# Side-chain swaps in a nanobody against a VapC toxin

The target was a type II toxin-antitoxin system VapC family toxin from Hymenobacter.

Target sequence: MRALLDTNIIIEFWKKNPLMLRHLQVFVPNGFIISAATEAELIVGALNRADLQKIRQDLQLLEVLPLTPAISQLTSDLLVKYTLSHCLSFTDALIAATALHHRLPLFTLNRKDFHYIAGL

Starting nanobody, numbered sequentially along the chain: QVQLQESGGGLVQPGGSLTLSCAASGYTGSIATMGWFRQAPGKENEGVAAILTIYGITTYADSVKGRFTISRDNAKDTVYLRMNSLKPEDTAIYYCASYKKNIFRESKADYWGQGTQVTVSS

Predicted complex (target, then binder):
């Protein structure tokens, strides 16, 4: 199974949450895929230099889908459509745009933040 | 420089058991995934089982679920494939593969073992 994993999924994965590890089994054949927005969020969350080094090492084990001009445009379109109606954040818009552009389902702990987005 | 050394293959009767092992050596980074593929005569490679070494997540082909178990020695870069209730269709050359990423796909393997023959026949 191939899906875009959101930031909170990766956080729970790195904590070795047993329930999360069980849920992630289906993604092993195709690898664990994240957006560049998730990569940035994980990096920004570093507590100190040692934590940053650990985060960078762990990120090397994941596939990171880069931002592209098409994803940037789709992010803007999603924000125009949903920021006032559903408080869609910049980061969530980037994640959603990456998933839509690559035609990937989004695997998330916060379905309420994304369920209203058409085509996701 | 990186070597995967397989062992444990052989001839067994249907219903029998074997345990394969694969020892990794000679690499300078971490191994993220180790797993087994098999190739039966006249067939394409099939992914059999894999384990994410840091996290312990396992995956299995549907054809072997409940019969095969993959495990890892936490102190070593060695994985084991315990094969129970063996059937003639399990006859194949079994190959160990290792990955620098959390993935188990034939085209993405970073290193391969030499293969070990498993033959299940009466």

All structures and binding effects described here were computed, and none was measured at the bench.

## Step 1: Y55F, I103V, F104H

Y55F in CDR2, with I103V and F104H in CDR3, was strongly disfavored by the calculation. The binder's Y55 had rested on target F13, W14, K16 and L21, I103 had lain against target N30 and G31, and F104 had shared a backbone hydrogen bond with target V28. The swaps removed a hydroxyl, shortened a branched side chain and made a ring more polar. Modest as that sounds, the variant could not be placed reliably, so no particular contact could be blamed.

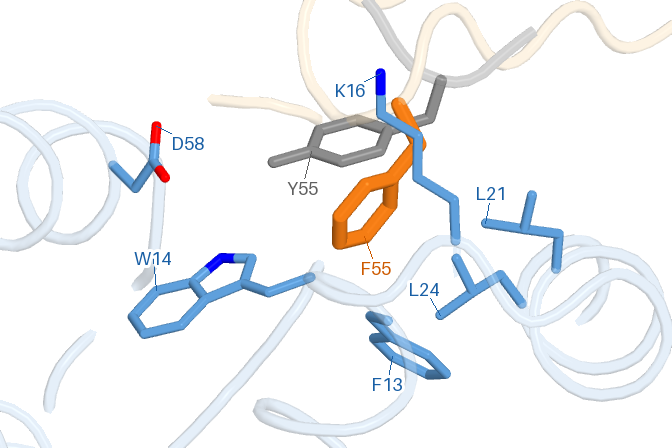
Binder swap Y55F, with the old side chain in gray and the new in orange, beside target F13, W14, K16, L21, L24 and D58 in blue. Dashes in these pictures mark polar contacts in a single prediction; the text goes by what most predictions agree on, which may be fewer bonds.

## Step 2: I57V, N102L

Pairing I57V in CDR2 with N102L in CDR3 gave a better predicted binder, which became the current lead. L102 kept the asparagine's contact with target F32 and its backbone hydrogen bond to target L61, and added packing against target F13 and L61. The smaller V57 let go of target F13 and F32 but stayed on the helical L21 and Q25. Leucine probably suited this nonpolar patch better than an amide had, although either swap could have contributed.

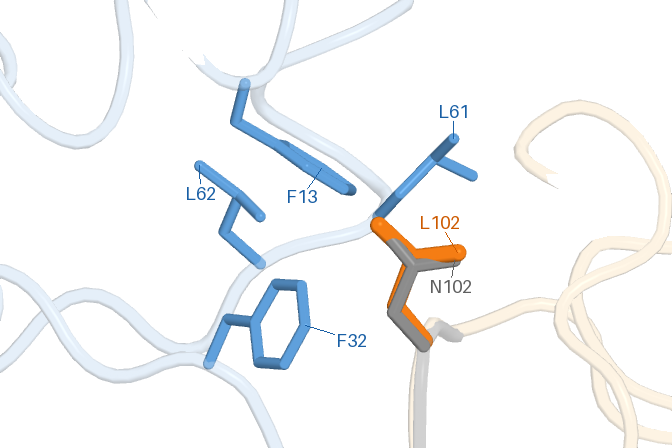
Binder swap N102L among target F13, F32, L61 and L62.

## Step 3: L52R, I54F, L102I, I103V

The combination of L52R, I54F, L102I and I103V came out far behind in the prediction and yielded no dependable complex. In CDR2, L52 had sat against target V28 and F32, where an arginine's charge would plausibly be costly to bury. Isoleucine at binder position 102 also moved the branch point next to a backbone that had been hydrogen-bonded to the target.

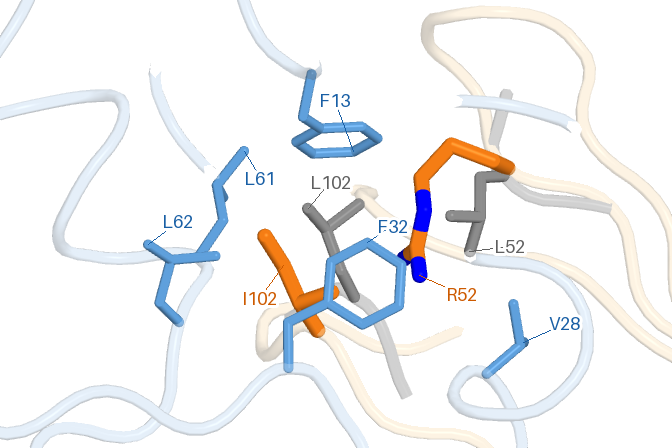
Binder swaps L102I and L52R, overlaid on the earlier design's pose, with target F13, V28, F32, L61 and L62.

## Step 4: T59I, L102P, F104L

With T59I, L102P and F104L, the nanobody was much less likely to bind, by the model, and its position on the target was uncertain. Binder T59, in CDR2, and F104 had both met target V28. The clearest chemical suspect was P102: proline restricts the main chain and has no amide hydrogen, so it may have upset the backbone pairing with target L61.

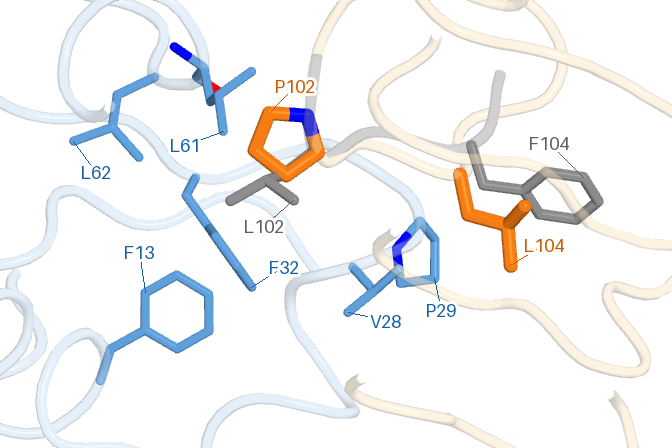
Binder swaps L102P and F104L near target F13, V28, P29, F32, L61 and L62.

## Step 5: L52S, Y55I, L102G, F104L

Together, L52S, Y55I, L102G and F104L were predicted to be highly deleterious, and no convincing arrangement emerged. Every swap made a side chain smaller. Serine and glycine replaced the leucines that had covered target F32, while isoleucine replaced the ring beside target F13 and W14. Probably too little nonpolar surface remained to seat the binder.

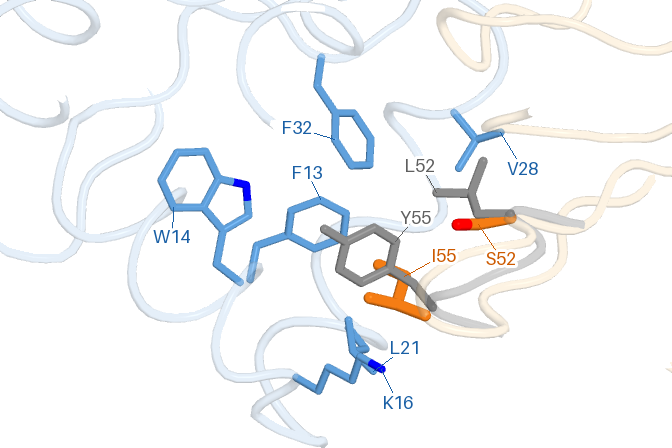
Binder swaps Y55I and L52S, superimposed on the earlier design's pose, with target F13, W14, K16, L21, V28 and F32.

## Step 6: K100M, I103H, F104M

The CDR3 swaps K100M, I103H and F104M were predicted to be about neutral and were not kept. M100 only grazed target L61, as the lysine had, and H103 loosened the contact with target N30 and G31. M104 retained the backbone bond to target V28 and added both packing and a backbone bond at target P29. Binder R105 gained a backbone bond to that proline and a salt bridge to target E63, while binder Y55 slipped off target L21. Gains and losses apparently canceled.

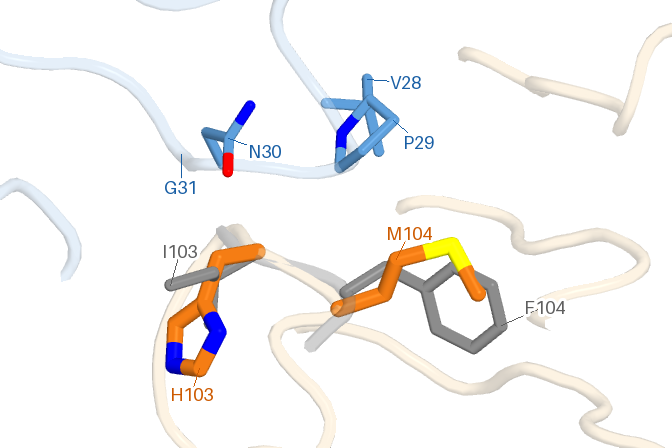
Binder swaps I103H and F104M along target V28, P29, N30 and G31.

## Step 7: L52I, L102Y, I103T

The calculation favored L52I, L102Y and I103T, and this variant became the current lead. Y102 preserved the leucine's contacts, reached target L62 and added a backbone hydrogen bond with target F32. I52 held target V28 but lost F32, and T103 merely brushed the target from V28 to G31. Elsewhere, binder A32 picked up packing on target L61, and binder V57 and F104 on target V28. A larger aromatic side chain filling the hydrophobic patch was an attractive explanation, though the tyrosine was not tested alone.

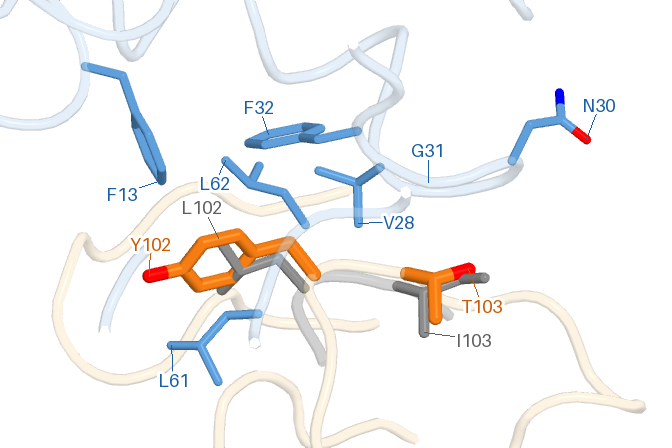
Binder swaps L102Y and I103T with target F13, V28, N30, G31, F32, L61 and L62.

## Step 8: V57I, Y102L

Restoring earlier residues through V57I and Y102L made a much poorer predicted binder. L102 kept the backbone bonds but no longer reached target L62. I57, despite its extra carbon, lost target L24 and V28. Binder A32 also came away from target L61, and binder Y55 from target W14. With the main-chain pairing intact, the penalty seemed to lie in side-chain fit.

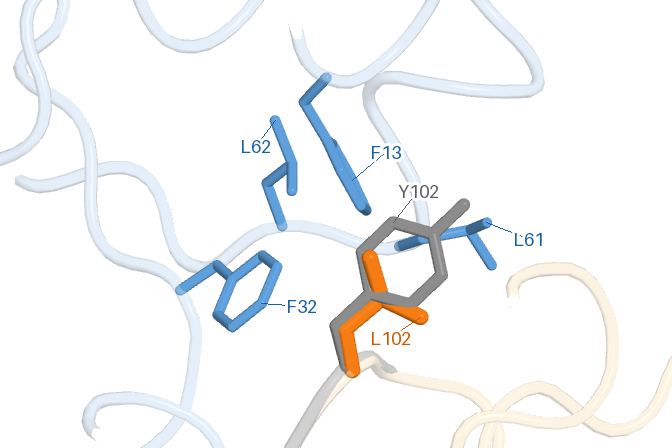
Binder swap Y102L against target F13, F32, L61 and L62.

## Step 9: A32G, I52K, Y102E, T103A

A32G, I52K, Y102E and T103A were heavily disfavored by the calculation, leaving no trustworthy interface to inspect. Glycine removed the CDR1 methyl group that had touched target L61. Lysine and glutamate put charges where the current lead met target V28, F13, F32, L61 and L62. Those side chains offer nothing to compensate for stripping water from a charge, a likely source of the loss.

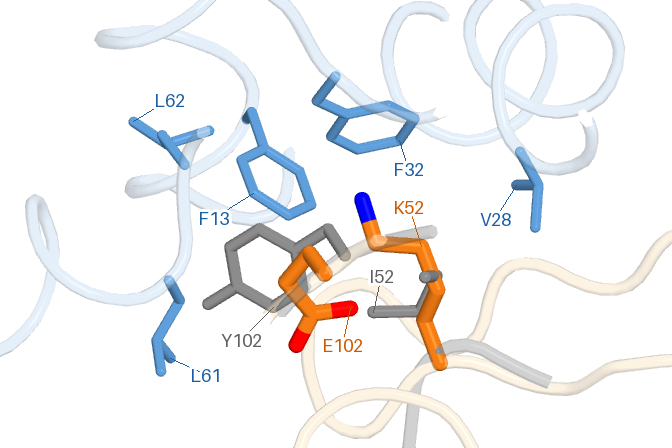
Binder swaps Y102E and I52K, laid over the earlier design's pose, with target F13, V28, F32, L61 and L62.

## Step 10: V57M, T58H, T59F, T103Y

The bulkier set V57M, T58H, T59F and T103Y finished far behind the current lead in the prediction. M57 extended to target F13 and F32, H58 still skimmed target Q25, F59 stayed on target V28 and P29, and Y103 reached target E63. Binder F104 gained a backbone bond to target P29. Against that, binder A32, Y55 and F104 lost packing on target L61, W14 and V28, respectively. The added bulk may have shifted the binder, but the contacts did not explain so large a drop.

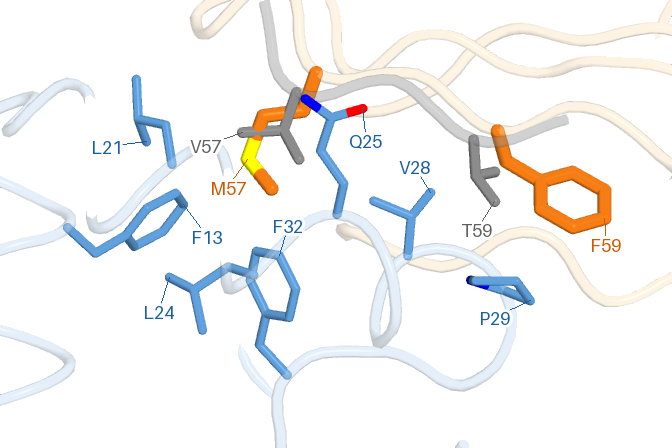
Binder swaps V57M and T59F beside target F13, L21, L24, Q25, V28, P29 and F32.

## Step 11: V57L, Y102L, T103S

V57L, Y102L and T103S made binding far less likely, by the model, and no well-defined complex resulted. The binder lost the ring that had reached target L62, and its compact valine against target L21, L24, Q25 and V28 became a longer leucine. Since L102 had been accommodated earlier, the other swaps probably shared responsibility.

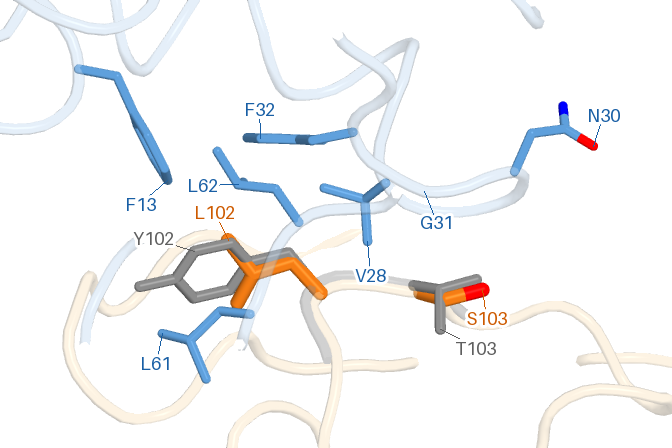
Binder swaps Y102L and T103S near target F13, V28, N30, G31, F32, L61 and L62.

## Step 12: Y55S, Y102F, R105P

Y55S, Y102F and R105P were predicted to be severely deleterious, with the binding geometry unresolved. Serine could hardly replace the ring on target F13 and W14, and proline may have disturbed binder R105's backbone bond to target P29 and its packing on target N30. In such company, Y102F revealed little about whether the tyrosine's hydroxyl mattered.

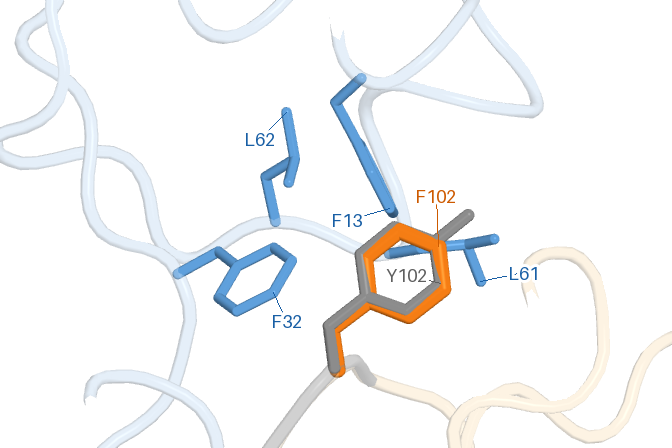
Binder swap Y102F among target F13, F32, L61 and L62.

## Step 13: I54G, V57I, Y102L, T103I

I54G, V57I, Y102L and T103I produced a far poorer predicted binder. There were local gains: G54 made a hydrogen bond from its backbone to target K16, I103 settled on target N30 and G31, and I57 reached target F13, though at the expense of L24 and V28. But L102 again fell short of target L62, binder A32 left target L61, and binder T59 and F104 lost their packing on target P29. The losses apparently weighed more.

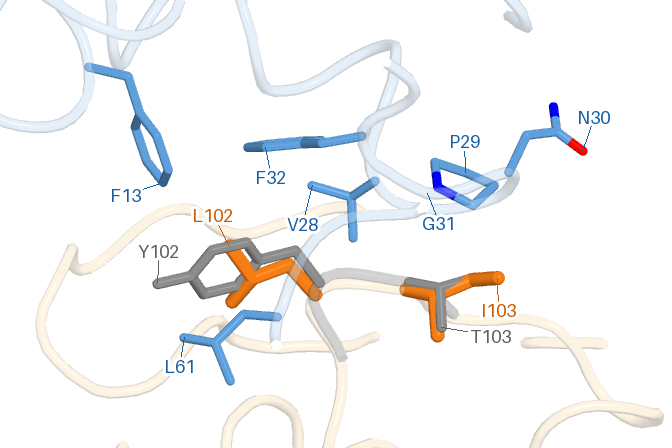
Binder swaps Y102L and T103I with target F13, V28, P29, N30, G31, F32 and L61.

## Step 14: G29S, T53I, I54A, S107D

G29S in CDR1, T53I and I54A in CDR2, and S107D in CDR3 came out ahead in the prediction and were carried forward as the current lead. A54, like the isoleucine, only grazed target K16, and the other positions had no persistent target contact before or after. Binder I52 gained target F32, while binder V57 lost target V28 and binder K101 lost its hydrogen bond to the backbone of target L62. The contacts gave no clear explanation, though an indirect effect on loop shape was possible.

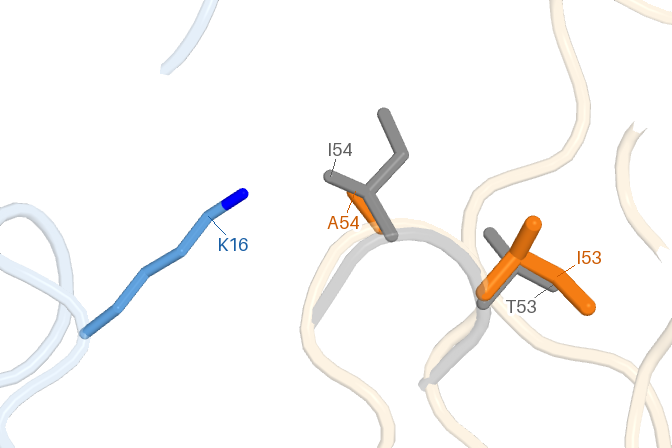
Binder swaps I54A and T53I with target K16.

## Step 15: V57I, Y99W, Y102L, T103I

The set V57I, Y99W, Y102L and T103I was strongly disfavored by the calculation. W99 in CDR3, like the tyrosine before it, made no lasting target contact. I57 added target F13, I103 covered target N30 and G31, and binder R105 gained packing on target P29. However, L102 lost target L62 and the backbone bond to target F32, while binder A32, Y55 and F104 came off target L61, W14 and P29, respectively. As in steps 8 and 13, I57 with L102 coincided with looser packing elsewhere.

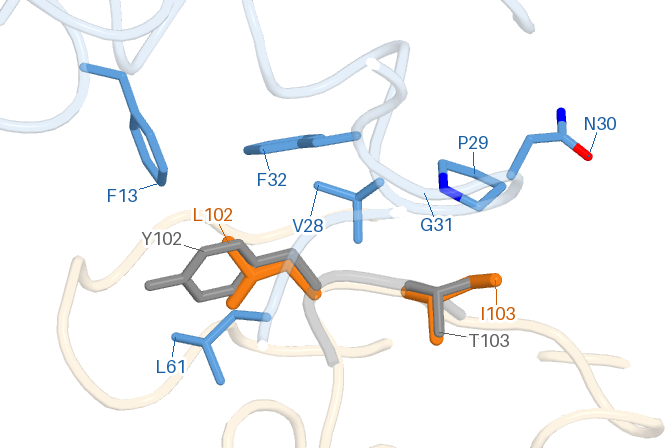
Binder swaps Y102L and T103I beside target F13, V28, P29, N30, G31, F32 and L61.

## Step 16: A50L, I52D, Y55D, R105E

After A50L, I52D, Y55D and R105E, the nanobody was far less likely to bind, by the model, and could not be positioned with confidence. Binder A50 had only skirted target V28, and R105 had lain along target P29 and N30. The aspartates were the likelier problem, bringing short, charged side chains to positions that had covered target V28, F32, F13 and W14.

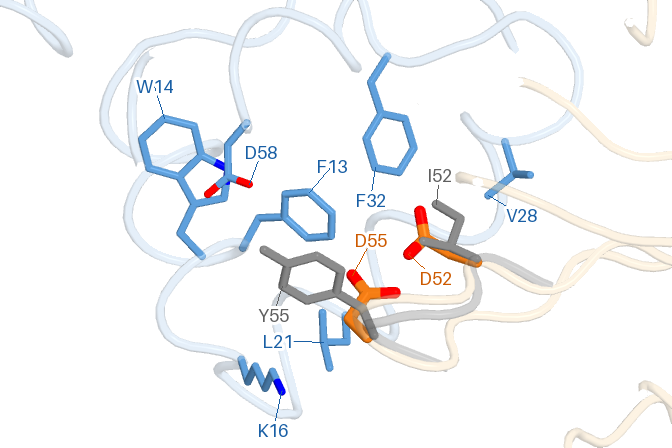
Binder swaps Y55D and I52D, overlaid on the earlier design's pose, with target F13, W14, K16, L21, V28, F32 and D58.

## Step 17: I52L, A54N, V57I

The CDR2 swaps I52L, A54N and V57I came out behind in the prediction. L52 added target F13, I57 added target F13 and F32, and the N54 backbone hydrogen-bonded to target K16, so the contacts did not account for the decline. It was milder than when V57I had accompanied Y102L, consistent with a useful role for the tyrosine.

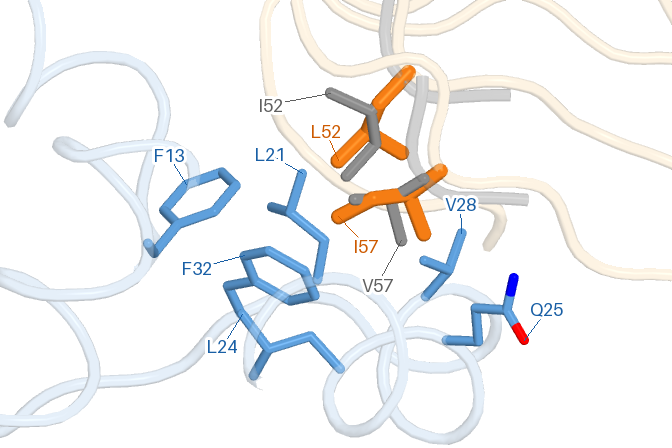
Binder swaps V57I and I52L with target F13, L21, L24, Q25, V28 and F32.

## The final design

The best design was the one from step 14, a far better predicted binder than the start, with a confidently modelled interface. It carried G29S, L52I, T53I, I54A, I57V, N102Y, I103T and S107D.

Final sequence: QVQLQESGGGLVQPGGSLTLSCAASGYTSSIATMGWFRQAPGKENEGVAAIIIAYGVTTYADSVKGRFTISRDNAKDTVYLRMNSLKPEDTAIYYCASYKKYTFREDKADYWGQGTQVTVSS

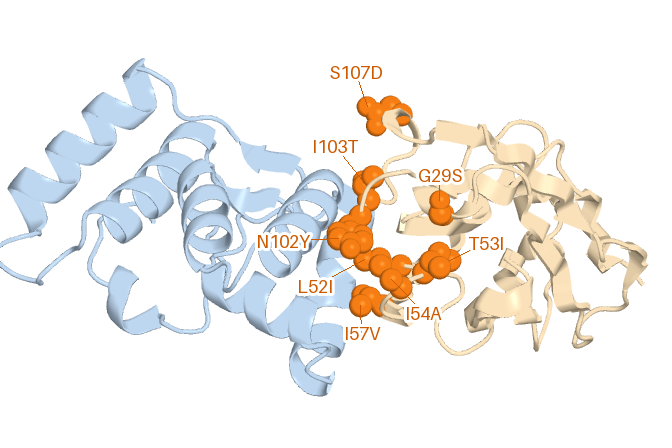
The whole final complex, with the target in pale blue, the binder in pale orange and side chains that differ from the start as orange spheres.

## What this target wants from a binder

Because swaps always came in groups, preferences at single positions remained inferences. The predictions favored tyrosine at binder position 102, covering target F13, F32, L61 and L62 while its backbone paired with F32 and L61. Binder A32 and K101 also packed on target L61, with the lysine hydrogen-bonding to the backbone of target Q60. The main chain of binder F104 and R105 paired with target V28 and P29, and a small threonine sufficed at binder position 103.

In CDR2, the predictions favored an aliphatic residue at 52 against target V28 and F32, tyrosine at 55 against target F13, W14, K16 and L21, a compact valine at 57 along target L21, L24 and Q25, and threonine at 59 over target V28 and P29.

They disfavored designs with charged or very small residues at binder positions 52, 55 or 102, proline at the backbone-pairing positions 102 or 105, or extra bulk at 57 and 59. Added contacts alone were a poor guide, since several variants gained them locally and still came out behind in the prediction.